# An antibody Fv against a bacterial DUF4878 protein

The target is a bacterial protein containing a DUF4878 domain, and the sequence used here may cover only one domain of it. The binding site lies mostly on beta strands, bordered by helical and loop residues, and mixes aromatic side chains with charged ones.

Target sequence: MAIFMNKKTLFLILAFTFLVSSCGGRLPSTTRSQHLIQHYFKKYAKKYPETIYGQNKLKKVEIENREEIRKHFVSVEAYIVLEDGNLRKIYATLEKKSLGWKFFSWEDATGL

Starting antibody, heavy and light variable domains: VH: EVQLVESGGGVVQPGGSLRLSCAASGFTISSYYMSWIRQAPGKGLEWVSGINRGSGYTYYRDSVKGRFTISRDNSRKTLYLQMNSLRAEDTAVYYCARSVGRFTVRGIFGYWGQGTTVTVSS VL: DIVMTQTPLSLPVTPGEPASISCRSNQDLDIPPFQRSLEWYLQKPGQSPRLLIYKIPIRDSGVPDRFSGSGAGTDFTLRISRVEAEDVGVYYCMQSLEYPLTFGQGTKVDIK

In silico complex, binder last:
Amino acid sequence: MAIFMNKKTLFLILAFTFLVSSCGGRLPSTTRSQHLIQHYFKKYAKKYPETIYGQNKLKKVEIENREEIRKHFVSVEAYIVLEDGNLRKIYATLEKKSLGWKFFSWEDATGL
Amino acid sequence: EVQLVESGGGVVQPGGSLRLSCAASGFTISSYYMSWIRQAPGKGLEWVSGINRGSGYTYYRDSVKGRFTISRDNSRKTLYLQMNSLRAEDTAVYYCARSVGRFTVRGIFGYWGQGTTVTVSS
Amino acid sequence: DIVMTQTPLSLPVTPGEPASISCRSNQDLDIPPFQRSLEWYLQKPGQSPRLLIYKIPIRDSGVPDRFSGSGAGTDFTLRISRVEAEDVGVYYCMQSLEYPLTFGQGTKVDIK
Repeated sequence: MAIFMNKKTLFLILAFTFLVSSCGGRLPSTTRSQHLIQHYFKKYAKKYPETIYGQNKLKKVEIENREEIRKHFVSVEAYIVLEDGNLRKIYATLEKKSLGWKFFSWEDATGL
Repeated sequence: EVQLVESGGGVVQPGGSLRLSCAASGFTISSYYMSWIRQAPGKGLEWVSGINRGSGYTYYRDSVKGRFTISRDNSRKTLYLQMNSLRAEDTAVYYCARSVGRFTVRGIFGYWGQGTTVTVSS
Repeated sequence: DIVMTQTPLSLPVTPGEPASISCRSNQDLDIPPFQRSLEWYLQKPGQSPRLLIYKIPIRDSGVPDRFSGSGAGTDFTLRISRVEAEDVGVYYCMQSLEYPLTFGQGTKVDIK
């Protein structure tokens, strides 16, 4: 629905992200968050080919917001863009483990 | 500091109406999933109704659909539960609750008020 | 509706000893995978409920590490590694996978 952000809004989000990380924040980078979510959904698509994710290749993941909810756990608001133009909104949780960040959970938030 | 304070409970006859209020402070009310959860005397917890962040879609347990309406007033920072056609089985302490974070689809209730008591008796 | 069944309903405990509470759902909570839609709440005598654990193992802020959550599918466990006197109260599991949100019946934990 609200698929596009203007450049000013995107810049402010990215600048805020860097400031939180620079101040000792425990947020994964947008690139790391995108990678974890892409990796999970590419595997999901392969295992469940009858789903919309299996029927339509993942084009990209866009990170809209990140929020630390507890030490070592970050909630992520993201959009999954499929090759057919289908857009799915998700809330994901990422967990910081000793070897780095891991994909922990997700839920479909499309329409929210 | 997040605070939730319920009010508006009381004693009412079957078929009557009450409006519960939950005064919220320390956060933007429209940014979080919020809910009413109740507890009948000596019984367990029961989810009653919820309202999504942003768009404000509402959800109800079947036994209250058509009788109860959840709503919010962002300017007054207040969540409401309008209860009509009250029945004896609606007798309970009613809790207001907020999700732990902004990005949850359904409630993970990290914050609770003290509750307000509704008694429906003839 | 998803039915959550707790056992035991009454759990007398001795301080210093471990305790476990079981929560079983009548539906698989892992469909689709990584939903992790299971929470635990504690209601101490005369108090409002308090979130202990969410998304299966995540402890809420200020919850001691003697509390742990585990499980998958239809079977979930809350464990207290060493019970303390302040742990008395009624423990509830809740599924957050679908509406209506549903709690277990509660497990009353009391000192022997």

Numbering runs sequentially along each chain, not by an antibody convention. All structures and effects described here are computational predictions of the interface, not measurements.

At the start, the heavy-chain CDR-H3 loop lies across the target's strands, near Glu67, Tyr91 and Glu107. The light-chain CDR-L1 and CDR-L2 loops meet the target around Phe104 to Trp106. Each mutant is compared with the parent sequence, meaning the best design up to that point.

## 1. Light-chain Phe34 to Gly

The complex with this mutant is predicted to be tighter than with the parent sequence. Light-chain Phe34 rests against target Tyr40 and makes a backbone-to-backbone hydrogen bond with target Trp106. Glycine gives up the ring but keeps the bond. Nearby, light-chain Pro33 takes over from Pro32 against target Tyr44, while light-chain Pro33 and Gln35 lose hydrogen bonds to target Tyr40 and Trp106, respectively. The contacts alone do not explain the gain, though glycine may let the loop settle with less strain. This mutant becomes the parent sequence.

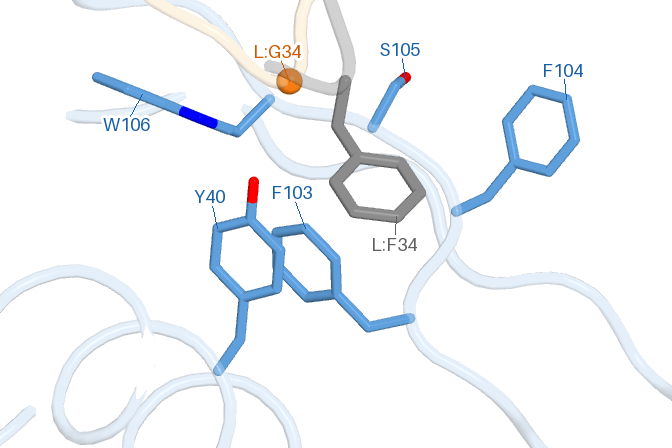
Light-chain Phe34 to Gly beside target Tyr40 and Trp106, with the old side chain gray, the new residue orange and the target's residues blue. Dashes in these pictures mark polar contacts in a single prediction; the text counts only contacts that most of the models share.

## 2. Heavy-chain Ser31 to Glu, light-chain Gly34 to Phe and Asp60 to Tyr

In the model, these substitutions leave the antibody far worse at binding. The restored light-chain Phe34 meets target Tyr40 and Phe103. Heavy-chain position 31 has no steady contact either way, and light-chain position 60 only grazes target Arg70 with either residue. The result agrees with a preference for glycine at 34, but the blame cannot be divided among the three. The parent sequence stays.

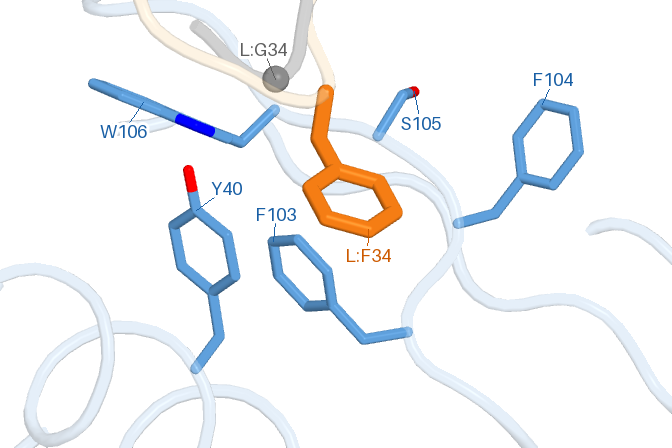
Light-chain Gly34 to Phe, with target Tyr40, Phe103 and Trp106.

## 3. Heavy-chain Val105 to Asn

With this substitution, the antibody is expected to bind much less strongly. Heavy-chain Val105 sits among target Tyr91, Glu107, Ala109 and Leu112. Asparagine keeps the contact and backbone hydrogen bond with Glu107 but loses the others. A polar amide probably suits this largely hydrophobic niche poorly, and the valine stays.

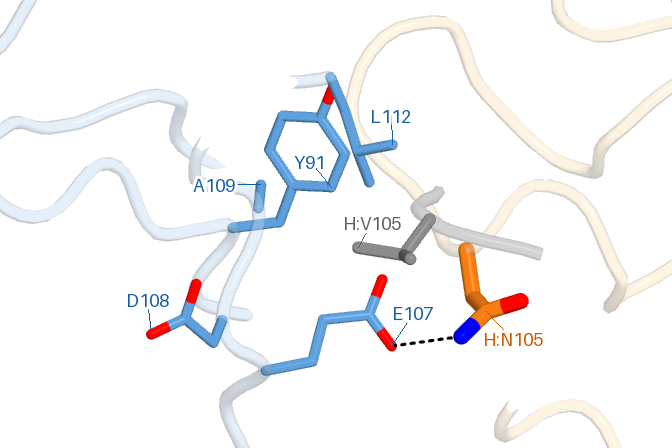
Heavy-chain Val105 to Asn, with target Tyr91, Glu107, Ala109 and Leu112.

## 4. Heavy-chain Phe103 to Val, light-chain Gly34 to Thr and Arg36 to Val

This mutant is predicted to form a far weaker complex, and it cannot be placed reliably on the target. In the parent sequence, heavy-chain Phe103 spans target Asn65, Glu67, Ser75, Glu77 and Tyr91. Light-chain Arg36 lies along target Phe104 and Ser105, hydrogen bonding to the Phe104 backbone. Valine is too short to copy either role, and threonine may constrain the light-chain loop, but any of the three could be responsible. None is kept.

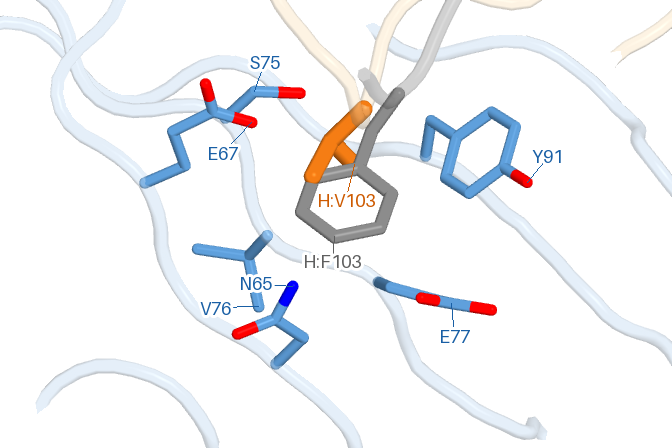
Heavy-chain Phe103 to Val, with target Asn65, Glu67, Ser75, Glu77 and Tyr91.

## 5. Heavy-chain Tyr32 to Lys and Tyr111 to Phe, light-chain Arg36 to Asp

Modelled binding is much poorer with this set. The two heavy-chain positions have little or no contact before or after. Light-chain Asp36 hardly reaches target Phe104 and Ser105, and it cannot donate arginine's hydrogen bond. Heavy-chain Arg102 also loses its backbone bond to target Glu67, and new polar contacts elsewhere evidently do not compensate. Losing Arg36 is the likeliest cause, though it is not isolated. The set is dropped.

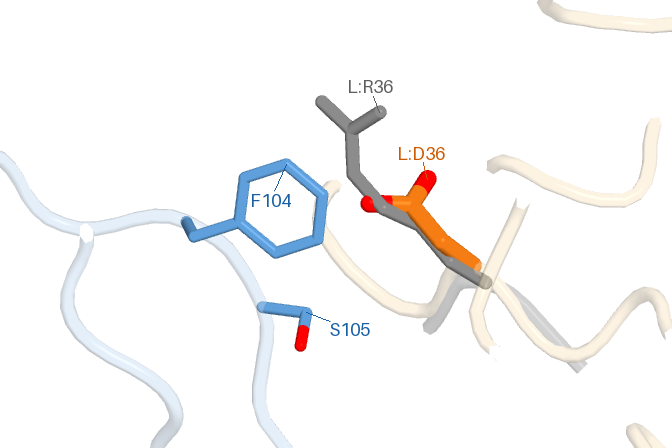
Light-chain Arg36 to Asp, with target Phe104 and Ser105.

## 6. Heavy-chain Phe103 to Ser, light-chain Tyr54 to Ala and Lys55 to Pro

So changed, the antibody is expected to bind far less strongly, and its position on the target becomes uncertain. The substitutions remove the heavy-chain ring from the target's strands, the light-chain tyrosine that brushes target Ile69 and Arg70, and the lysine lying against target Thr93. Their effects cannot be separated, and the parent sequence stands.

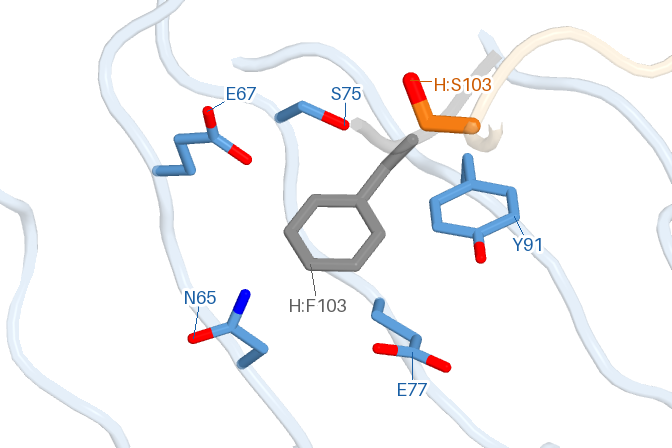
Heavy-chain Phe103 to Ser, with target Asn65, Glu67, Ser75, Glu77 and Tyr91.

## 7. Heavy-chain Phe103 to Asn

The predicted complex is far weaker, again with no dependable binding orientation. Here the heavy-chain Phe103 substitution stands alone, so it could also account for mutants 4 and 6. Although the ring's neighbors are mostly polar, it probably supplies a broad, flat surface against target Tyr91 and the aliphatic stems of Glu67 and Glu77. A small amide cannot match that, and phenylalanine stays.

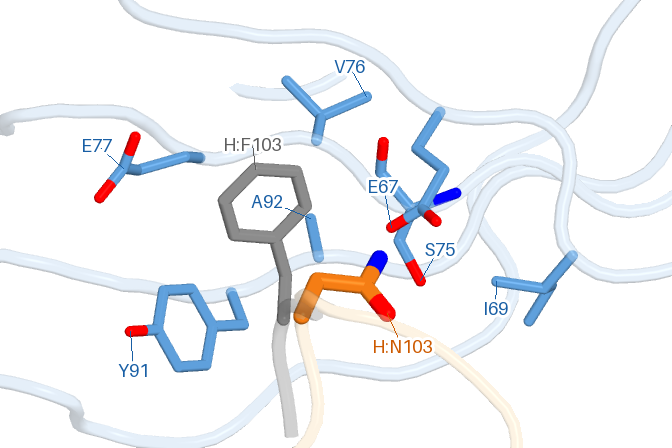
Heavy-chain Phe103 to Asn, laid onto the parent sequence's pose, with target Glu67, Ser75, Glu77 and Tyr91.

## 8. Light-chain Lys55 to Leu

Leucine appears to make the modelled antibody a much poorer binder. Light-chain Lys55 lies against target Thr93, whereas leucine only skims Thr93, Phe104, Ser105 and Glu107. Light-chain Arg36 also loses its hydrogen bond to target Phe104. Lysine's reach, and its positive charge near Glu107, may both matter, and it is retained.

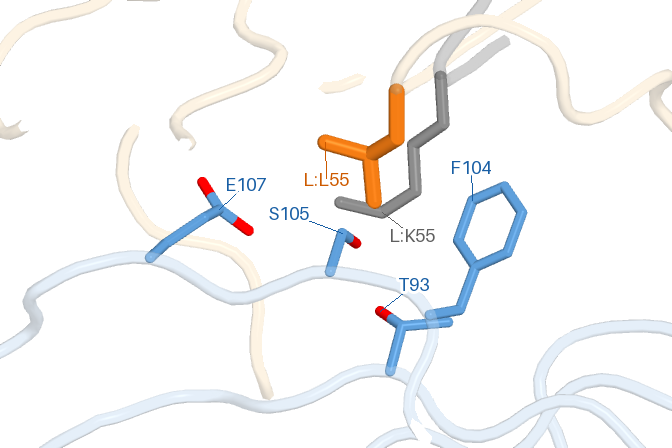
Light-chain Lys55 to Leu, with target Thr93, Phe104, Ser105 and Glu107.

## 9. Light-chain Pro33 to Phe

This substitution is expected to weaken binding greatly. Light-chain Pro33 nestles against target Tyr44 and Tyr48. Phenylalanine keeps Tyr48 and the backbone hydrogen bond to target Trp106, but loses Tyr44. Proline's compact ring likely fits the pair of tyrosines better while also holding the loop's shape, so the parent sequence is unchanged.

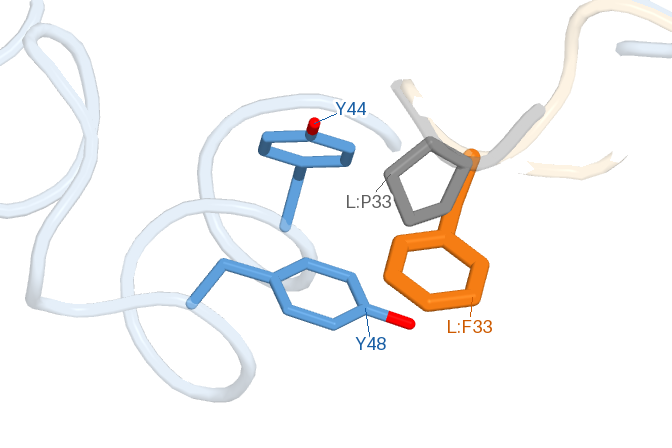
Light-chain Pro33 to Phe, with target Tyr44 and Tyr48.

## 10. Light-chain Ile58 to Trp

The mutant's complex is computed to be much less tight than that of the parent sequence. Like light-chain Ile58, the tryptophan contacts target Phe73 and Phe104, and it adds Thr93. Light-chain Ser61 also reaches target Arg70. These contacts do not explain the loss, although the indole may be too bulky to sit comfortably. Isoleucine stays.

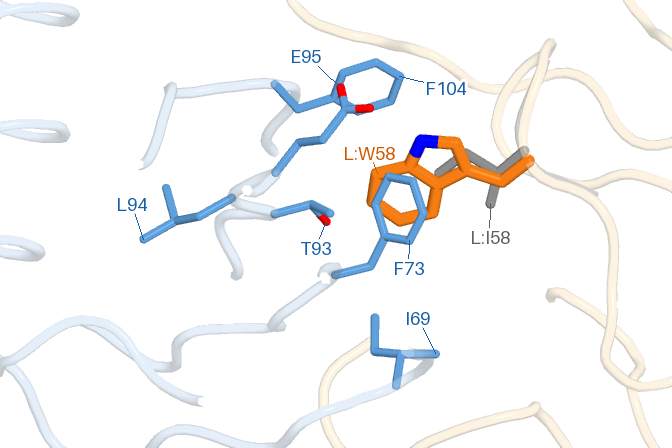
Light-chain Ile58 to Trp, with target Phe73, Thr93 and Phe104.

## 11. Heavy-chain Arg53 to Phe

In the model, this leaves the antibody far worse at binding. Heavy-chain Arg53 forms a salt bridge with target Glu77, despite the like charge of target Lys89 nearby. Phenylalanine trades this for contact with target Tyr91. The salt bridge seems worth more than the added packing and the relief from repulsion, and arginine is kept.

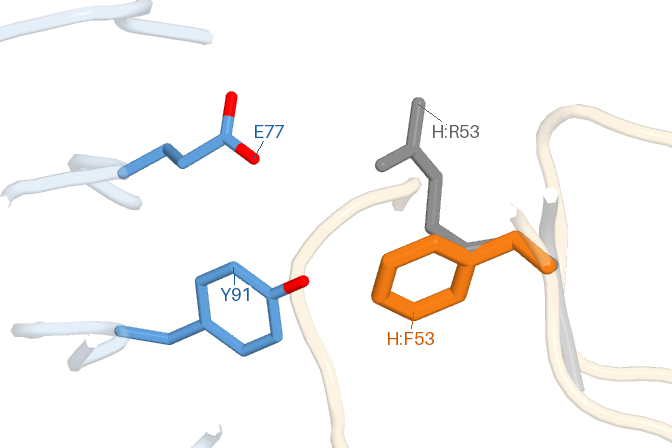
Heavy-chain Arg53 to Phe, with target Glu77 and Tyr91.

## 12. Heavy-chain Val100 to Gly, Phe103 to Tyr and Val105 to Tyr

With these substitutions, the antibody is predicted to bind much less strongly. It shifts on the target: heavy-chain Tyr103 makes no steady contact, and Tyr105 holds only target Glu107. Heavy-chain position 100 has no steady contact in either design, though glycine could loosen the loop. The larger side chains may not fit, but no single cause is established. The mutant is set aside.

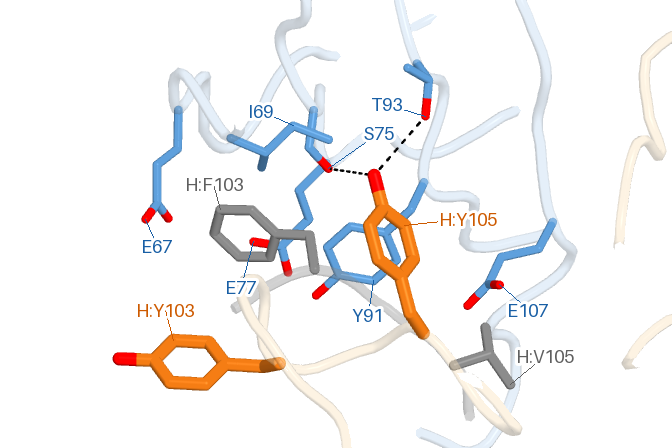
Heavy-chain Phe103 to Tyr and Val105 to Tyr, with target Glu67, Glu77, Tyr91 and Glu107.

## 13. Heavy-chain Thr104 to Phe

This mutant is predicted to form a tighter complex than the parent sequence. Heavy-chain Thr104 only brushes target Tyr91 and Glu107, while phenylalanine reaches target Ile69, a natural hydrophobic partner. Light-chain Lys55 meanwhile exchanges its contact with target Thr93 for a salt bridge to Glu107. Both changes plausibly help, and this mutant becomes the parent sequence.

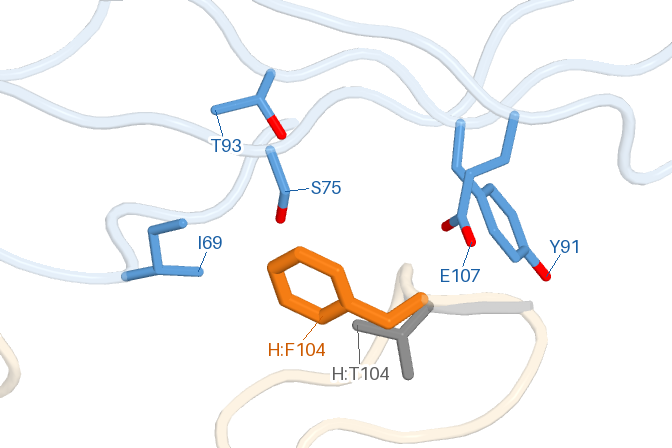
Heavy-chain Thr104 to Phe, with target Ile69, Tyr91, Thr93 and Glu107.

## 14. Heavy-chain Phe104 to Ser

Serine appears to leave the modelled antibody worse at binding. Like the earlier threonine, it makes only glancing contact with target Tyr91 and Glu107. The Ile69 contact goes, and light-chain Lys55 returns to target Thr93, losing its salt bridge. This reversal suggests that the ring supports both interactions, and phenylalanine stays.

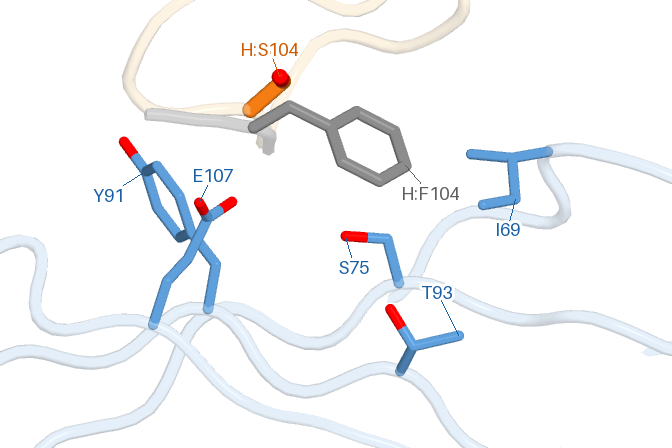
Heavy-chain Phe104 to Ser, with target Ile69, Tyr91, Thr93 and Glu107.

## 15. Heavy-chain Asn52 to Glu and Tyr57 to Ser, light-chain Asp30 to Asn

Given these substitutions, the antibody is expected to bind more strongly. Heavy-chain Glu52 rests against target Leu112, which the asparagine only grazes, perhaps thanks to its longer stem. Heavy-chain Ser57 gives up a faint contact with target Gly111, and light-chain position 30 has no steady contact either way. Heavy-chain Arg53 gains a hydrogen bond to target Tyr91. The credit belongs to the set, and all three are carried forward.

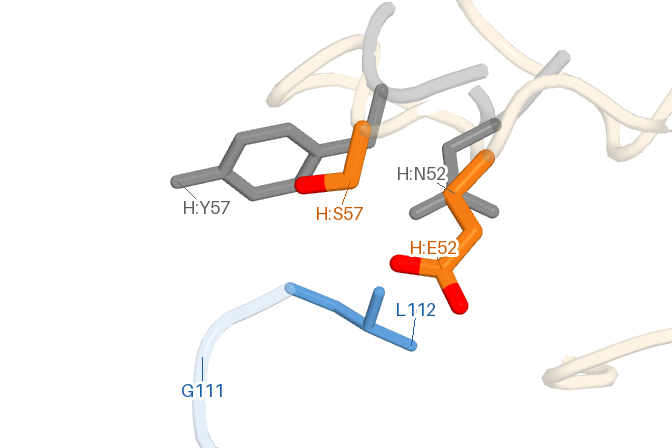
Heavy-chain Asn52 to Glu and Tyr57 to Ser, with target Gly111 and Leu112.

## The resulting design

Mutant 15 is the best design overall, with a confidently modelled interface and far better predicted binding than the starting antibody. It carries heavy-chain Glu52, Ser57 and Phe104, and light-chain Asn30 and Gly34.

Final sequence: VH: EVQLVESGGGVVQPGGSLRLSCAASGFTISSYYMSWIRQAPGKGLEWVSGIERGSGSTYYRDSVKGRFTISRDNSRKTLYLQMNSLRAEDTAVYYCARSVGRFFVRGIFGYWGQGTTVTVSS VL: DIVMTQTPLSLPVTPGEPASISCRSNQDLNIPPGQRSLEWYLQKPGQSPRLLIYKIPIRDSGVPDRFSGSGAGTDFTLRISRVEAEDVGVYYCMQSLEYPLTFGQGTKVDIK

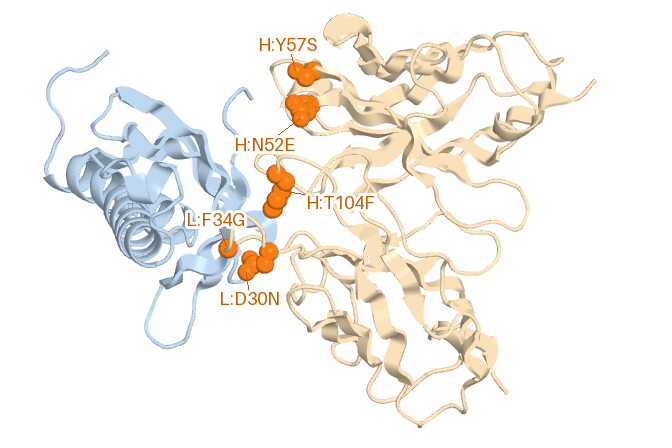
The whole final complex, with the target pale blue, the antibody pale orange and the side chains that differ from the start as orange spheres.

## What this target wants from a binder

The predictions favor a hydrophobic CDR-H3 tip: heavy-chain Phe103 across the strands by target Tyr91, Phe104 against target Ile69, and a compact Val105 between target Tyr91, Ala109 and Leu112. Around it, they favor long basic side chains facing the target's glutamates, with heavy-chain Arg53 at Glu77 and light-chain Lys55 at Glu107. Heavy-chain Arg102 pairs similarly with target Glu67, though it is never varied.

On the light chain, they favor Pro33 against target Tyr44 and Tyr48, Gly34 with its backbone bonded to target Trp106, and a mid-sized Ile58 against target Phe73 and Phe104. Light-chain Arg36 probably matters too, but it is only changed alongside other residues.

The predictions argue against small polar residues at heavy-chain positions 103 to 105, hydrophobic replacements for heavy-chain Arg53 or light-chain Lys55, and large aromatic rings at light-chain positions 33, 34 and 58.